Researcher: The target is ribose-5-phosphate isomerase from Eubacteriales: MNESIKMNGVVSDMKNVLFVCTGNTCRSPMAEALFKSIVEAKGLDNKYTCSSAGVYAFEGDGASFEAIEAMRKYGLDISGHYARVLDIDMIRDAYVVLTMTRDHKRMILDVYPEAADKVFTLKEYAGYSKNDWDISDPFGYGVEVYEDCAEEIETALLRILDKL

The starting minibinder is: SEAEEKREAAELQKEATRLRWMAQLLQDAMERADEDSEEYKEDLAEYEEAMEELEAIDAELREAHPRGLVP

Here is the predicted structure of the unmutated complex.
């Protein structure tokens, strides 16, 4: 029995990966940009979309200067990013929710435990050990720390492709 | 100190996040309930209280972070 599955480019069939940090100005915009770049390079952009939000964000804030500079090293431009406040509808619509830290994951699940089967830290989902599930907040440090953070995120993102 | 201010802001951010999410859950419950029910009236009162507290916390955090103290 041979069954062929054809995808007709319907947007509602796309699997959205939602990245979450605190303010949606540093880590999660970088994760979103890097993931979009990776899926495009792998020819997976017809299957996966991505977005980002913050558990405590000021709507409309731009990405931090250091995050914008770090992404330029990858040839990516996030200067058009606008911060979004995470809400329950975004979680319901997401295929999977990937948080930067265990604290973000705990904050979501404390209030919305129904999402437990789709909320993970990024590094947890990538298969890292529990003591290494957090991507530290680079806020308050220079561009080099943001670049280190971006590299950590990128490495984890490459590992999750086999899990999606 | 700057470290103390950052920690205090982080605790307020956590409280604001819990209040906002609780308000979203209360809205969801109210949408499914009979508007004349006791459950709806209780949820509405809790919702309004949470929104008032959230507004106060957000104002405090905005005032404390005009120069990039926001994480």
């Amino acid at each position: 029995m041979n069954e062929s599955i054809k995808m007709n480019g319907v947007v509602s069939d796309m699997k959205n990966v939602l990245f979450v940090c605190t303010g949606n100005t540093c880590r999660s915009p970088m994760a979103e940009a890097l993931f979009k770049s990776i899926v495009e390079a792998k020819g997976l952009d017809n299957k996966y979309t991505c977005s980002s939000a913050g558990v405590y964000a000021f709507e409309g804030d731009g990405a931090s200067f250091e995050a914008i500079e770090a992404m330029r090293k990858y040839g990516l431009d996030i200067s058009g990013h606008y911060a979004r406040v995470l809400d329950i509808d975004m979680i319901r619509d997401a295929y999977v929710v990937l948080t930067m830290t265990r604290d973000h994951k705990r904050m979501i699940l404390d209030v919305y435990p129904e999402a437990a089967d789709k909320v993970f830290t990024l590094k947890e989902y990538a298969g890292y050990s529990k003591n290494d599930w957090d991507i530290s907040d680079p806020f308050g440090y220079g561009v080099e720390v943001y670049e280190d953070c971006a590299e950590e995120i990128e490495t984890a993102l490459l590992r999750i492709l086999d899990k999606l | 100190s700057e470290a103390e201010e950052k920690r205090e802001a982080a605790e307020l951010q956590k409280e604001a996040t819990r209040l906002r999410w609780m308000a979203q859950l209360l809205q969801d419950a109210m949408e499914r309930a009979d508007e004349d029910s006791e459950e709806y009236k209780e949820d509405l009162a809790e919702y309004e209280e949470a929104m008032e507290e959230l507004e106060a916390i957000d104002a405090e955090l905005r005032e404390a972070h005009p120069r990039g103290l926001v994480p």

Modeller: All structures and binding changes here come from a model's assessment of each variant's interface, computed rather than measured.

Researcher: Would you expect A16L/D28W to help this binder engage the target?

Modeller: No, it should greatly hinder engagement. In the binder's first helix, Ala16 rests against target Tyr56 and Asp28 forms a salt bridge with target Arg92. The candidate has no reliable pose, so crowding by leucine and loss of the charge pair are only possible explanations.

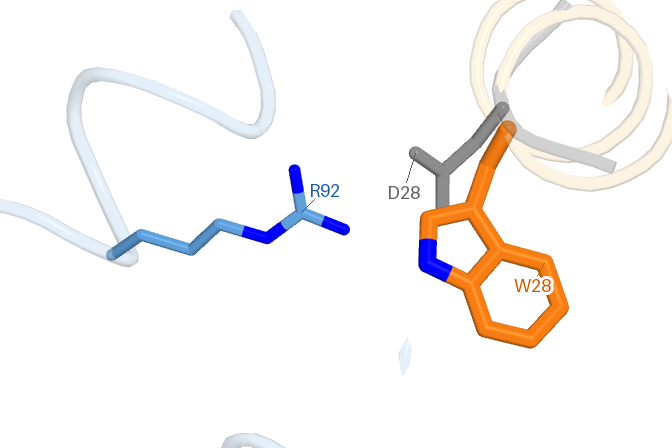
D28W near target Arg92, overlaid on the earlier pose, with the old side chain gray, the new one orange and target residues blue. Each close-up shows one of several predicted models, with close polar atoms joined by dashes; the text follows the consensus of the predictions, so the two can differ.

Researcher: Does D28S/L61Y cost us anything in binding?

Modeller: Yes, predicted binding drops, and the binder cannot be placed confidently. Serine removes the charge facing target Arg92, while tyrosine may be too bulky where Leu61, in the binder's second helix, meets target Tyr56.

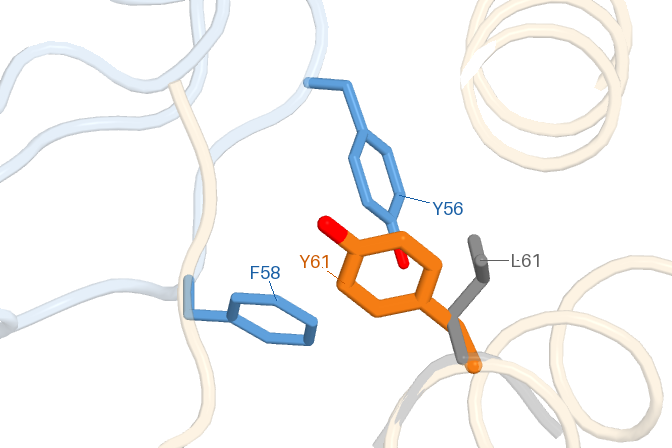
L61Y overlaid on the earlier pose, beside target Tyr56 and Phe58.

Researcher: Is W21F/L25Y deleterious to binding?

Modeller: No, it is predicted to be neutral, so the baseline stays. Phenylalanine keeps much of tryptophan's hydrophobic patch but loses target Ile88 and Ile108. Binder Tyr25 also gives up leucine's contact with Ile88, while binder Arg18 gains target Val111.

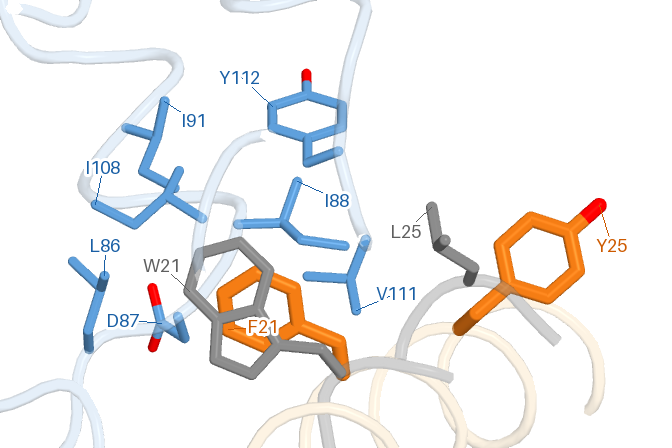
W21F/L25Y among target Leu86, Ile88, Ile108, Val111 and Tyr112.

Researcher: Does Q13R/I57A strengthen the binder's hold?

Modeller: No, modelled binding gets much weaker, with no dependable pose. Binder Gln13 lies against target Tyr56, where arginine may fit poorly. Binder Ile57 has no consistent target contact, so alanine might instead undermine the binder's own packing.

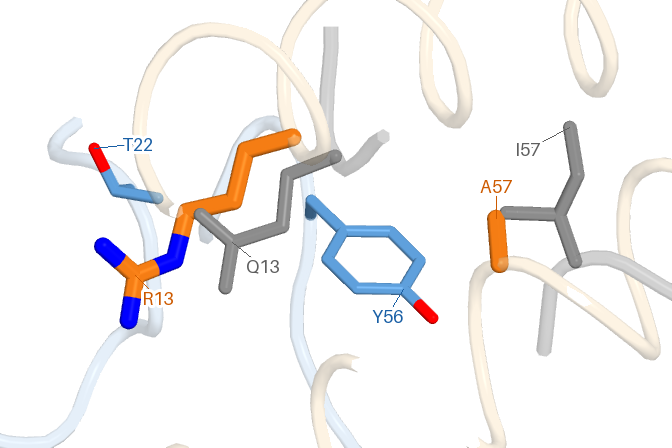
Q13R/I57A with target Thr22 and Tyr56.

Researcher: Would you expect Q13I/V70I to help engagement?

Modeller: No, predicted engagement is about the same. Binder Ile13 keeps target Tyr56 and adds Thr22, while loop position 70 goes from grazing target Phe139 to lying against Phe58. Despite these and other new contacts, neither substitution is kept.

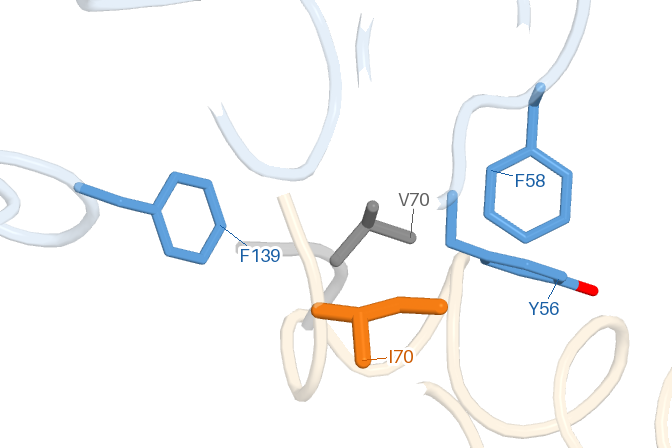
V70I with target Tyr56, Phe58 and Phe139.

Researcher: Does D28E/H65K cost us any binding?

Modeller: No, it gains a great deal of predicted binding and becomes the baseline. Binder Glu28 keeps the salt bridge to target Arg92, though near the like-charged Asp89. Where histidine had no stable contact, binder Lys65 lies along target Phe58 and pairs with Asp61, suiting its hydrocarbon stem and positive tip. The pose also shifts, and neither substitution can take sole credit.

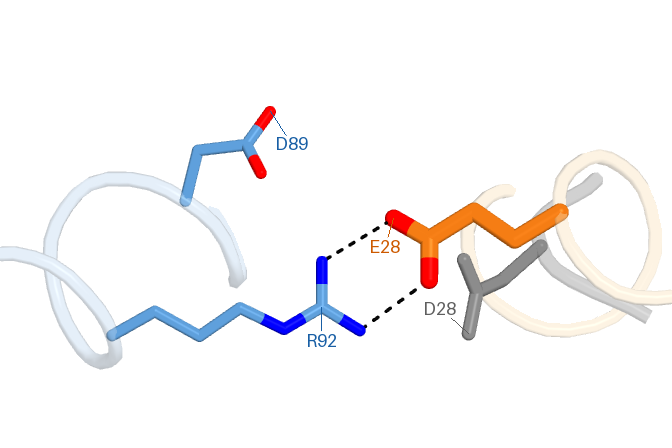
D28E beside target Asp89 and Arg92.

Researcher: Is A3E/Q24E deleterious?

Modeller: Yes, it is predicted to be. Binder position 3 makes no steady target contact either way. Binder Glu24 retains glutamine's hydrogen bond to the backbone of target Ile88 but loses the packing against it. A negative charge may be unwelcome near target Asp87 and Asp89.

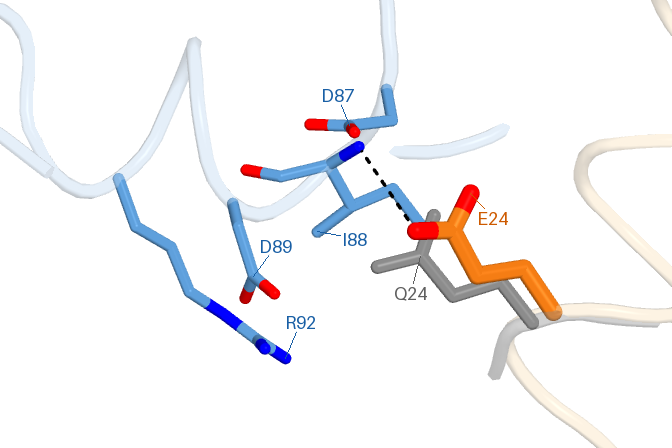
Q24E with target Asp87, Ile88, Asp89 and Arg92.

Researcher: Does Q24S/K65W strengthen the hold on the target?

Modeller: No, computed binding is far weaker and the pose is uncertain. Serine is probably too short to reach target Ile88 as glutamine does, and tryptophan cannot replace lysine's salt bridge to target Asp61.

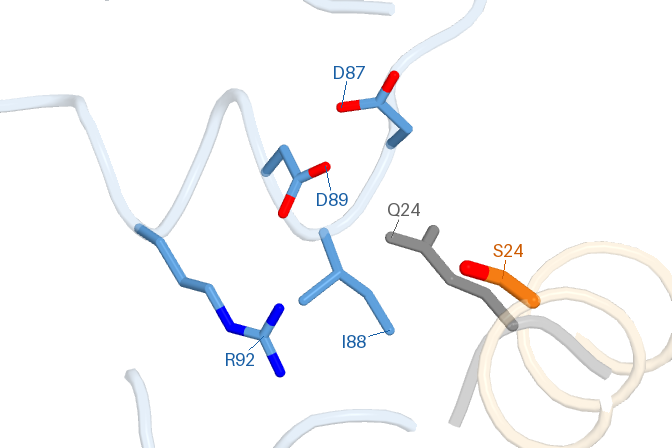
Q24S with target Asp87, Ile88, Asp89 and Arg92.

Researcher: Should Q13I/K65F help the binder engage?

Modeller: No, it is expected to hinder engagement. Binder Ile13 keeps target Tyr56 and adds Met107, but binder Phe65 holds neither target Phe58 nor Asp61. Binder Lys14 also switches from target Asp103 to Asp110. Since Q13I appears in an earlier neutral candidate, losing Lys65 is the likelier cause.

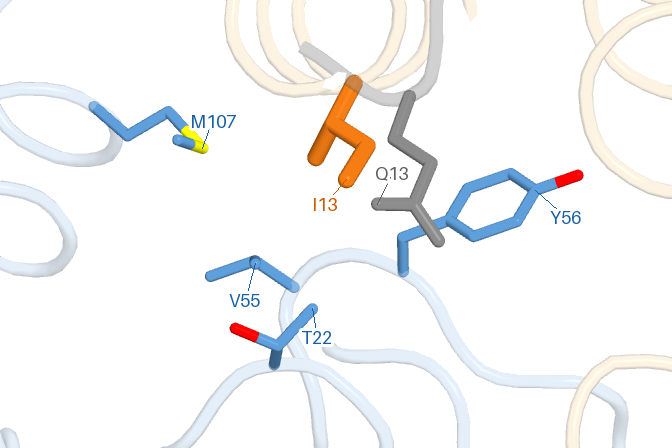
Q13I with target Thr22, Val55, Tyr56 and Met107.

Researcher: Is there a binding cost to R20A/L61V?

Modeller: Yes, a large predicted one. Alanine gives up binder Arg20's contact with target Val85, while binder Val61 still touches target Tyr56. Losing arginine's reach is a plausible cause, though the shorter valine may contribute.

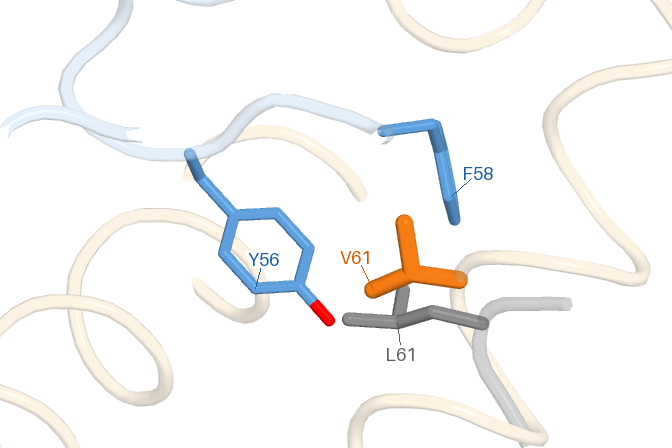
L61V beside target Tyr56 and Phe58.

Researcher: Is A16Q/L25F deleterious to binding?

Modeller: Yes, severely so in the prediction. Binder Phe25 keeps leucine's partners, target Ile88 and Tyr112, but binder Gln16 loses alanine's contact with target Tyr56. Binder Lys14 also lets go of target Asp103 and Met107. Both candidates that enlarge Ala16 fare badly, suggesting limited room, although neither isolates it.

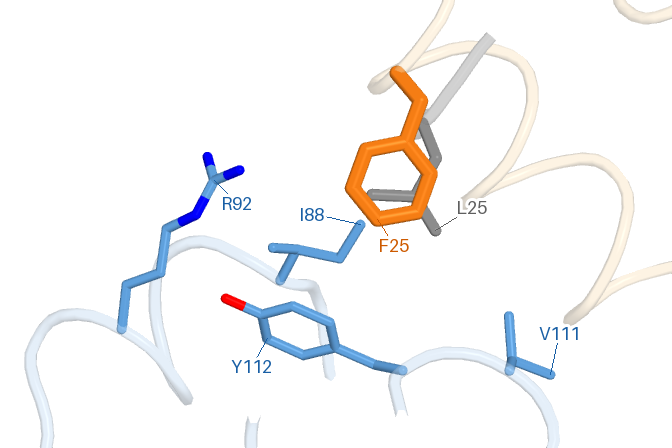
L25F with target Ile88, Arg92, Val111 and Tyr112.

Researcher: Does W21L/V70I strengthen how the binder holds on?

Modeller: Yes, modelled binding is much stronger, and this becomes the baseline. Binder Leu21 keeps target Ile88 and Val111 and adds Asp87, shedding tryptophan's other contacts, including a hydrogen bond to the target's Leu86 backbone. Binder Ile70 meets target Phe58, as valine does in the previous baseline. The contacts don't explain the gain; perhaps leucine lets the helix seat more comfortably.

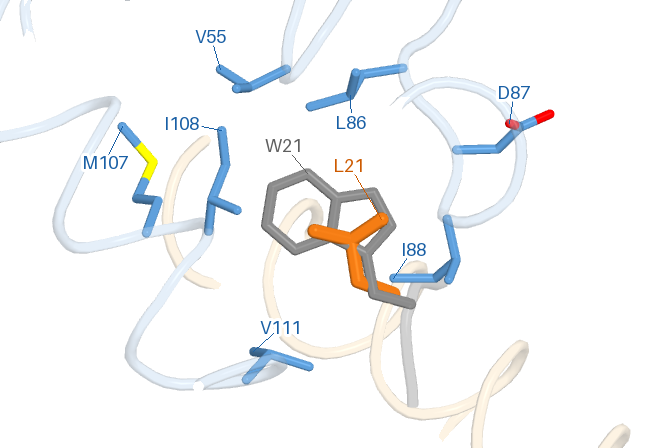
W21L among target Val55, Leu86, Asp87, Ile88, Met107, Ile108 and Val111.

Researcher: Would you expect Q13T/D58L to help?

Modeller: No, it should hinder engagement badly. Both new side chains still touch target Tyr56, but leucine cannot make binder Asp58's hydrogen bond to it, and binder Ile70 loses target Phe58. The tyrosine may need a polar partner, though threonine could share the blame.

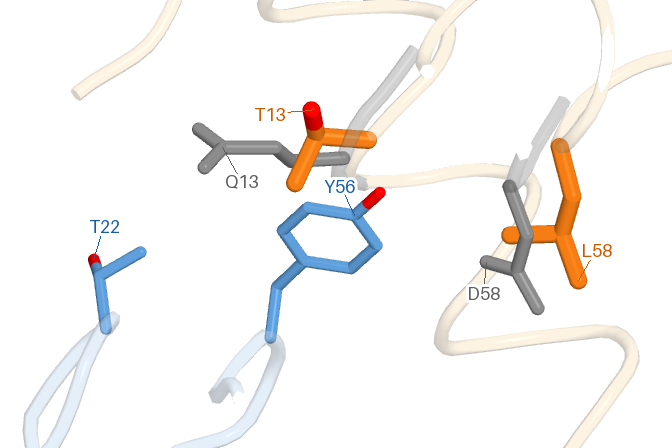
Q13T/D58L with target Thr22 and Tyr56.

Researcher: Does Q13I/R62Y cost us anything?

Modeller: No cost; predicted binding holds, and the baseline is unchanged. Binder Ile13 again adds target Thr22 alongside Tyr56, while binder Tyr62 loses the contact arginine makes with target Phe58. Either both changes matter little or they offset each other.

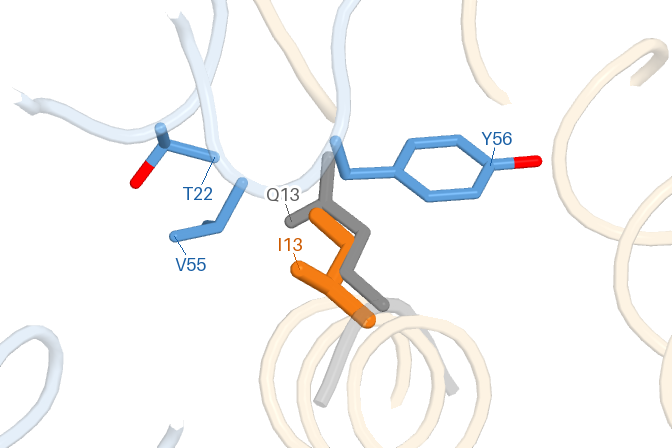
Q13I with target Thr22, Val55 and Tyr56.

Researcher: Is L61M/G68I deleterious?

Modeller: Yes, computed binding suffers. Binder Met61 still meets target Tyr56, while binder Ile68 lacks glycine's faint contact with target Phe139. Between the two substitutions, binder Lys65 loses both target Phe58 and Asp61, so the harm may be indirect.

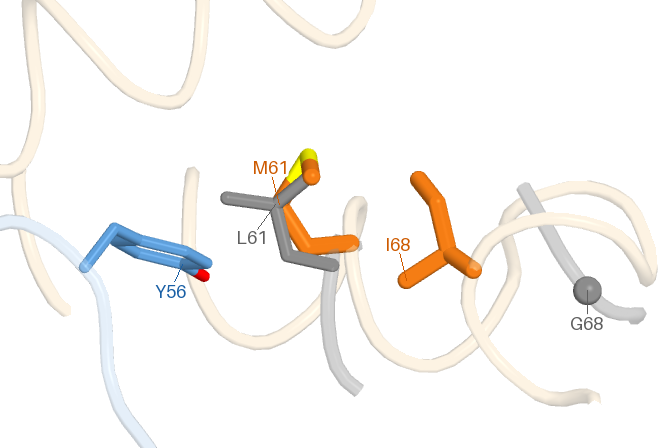
L61M/G68I with target Tyr56.

Researcher: Does R20W/Q24Y strengthen binding?

Modeller: No, it is predicted to weaken greatly. Binder Arg20 hydrogen-bonds to the target backbone at Val55 and Leu86; tryptophan keeps only the Leu86 bond, though it still touches Val85. Binder Tyr24 trades glutamine's bond to the target's Ile88 backbone for one to Asp89. Bulky rings seem poor replacements for these flexible polar side chains.

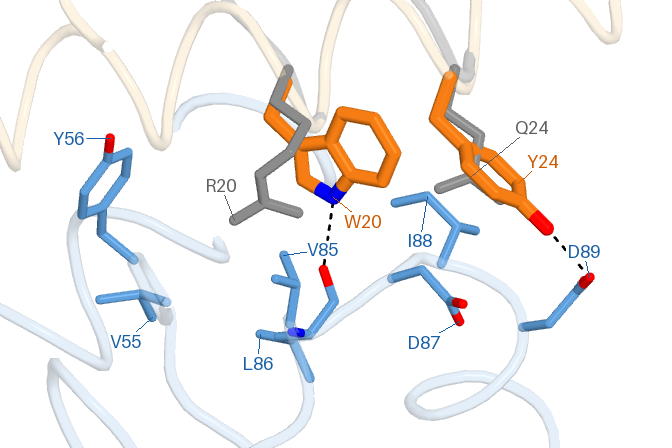
R20W/Q24Y with target Val55, Val85, Leu86, Ile88 and Asp89.

Researcher: Which design is best overall?

Modeller: The one carrying W21L/D28E/H65K/V70I, which has a confidently modelled interface and is predicted to bind far better than the start: SEAEEKREAAELQKEATRLRLMAQLLQEAMERADEDSEEYKEDLAEYEEAMEELEAIDAELREAKPRGLIP

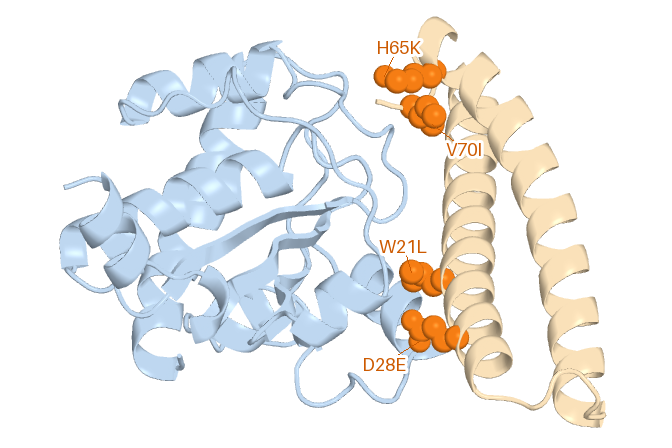
The final complex, with the target pale blue, the binder pale orange and the W21L/D28E/H65K/V70I side chains as orange spheres.

Researcher: What does this target want from a binder?

Modeller: The substitutions come in pairs, so preferences at single positions are inferences. The predictions favor surrounding target Tyr56 with a small Ala16, a hydrogen-bonding Asp58 and an aliphatic Leu61, with glutamine or isoleucine at binder position 13. Binder Thr17, Arg20 and Gln24 supply hydrogen bonds to the target backbone, while leucines at 21 and 25 cover the hydrophobic patch around target Ile88 and Val111.

The favored design also pairs charges: binder Lys14 with target Asp103, binder Glu28 with target Arg92, and binder Lys65 with target Asp61. That last lysine joins binder Ile70 against target Phe58.

The predictions argue against enlarging binder Ala16, replacing Arg20, Gln24 or Leu61, removing the acids at 28 or 58, or swapping Lys65 for an aromatic residue. They tend to favor preserving these polar pairings over adding bulk, and extra contacts alone do not ensure a better design.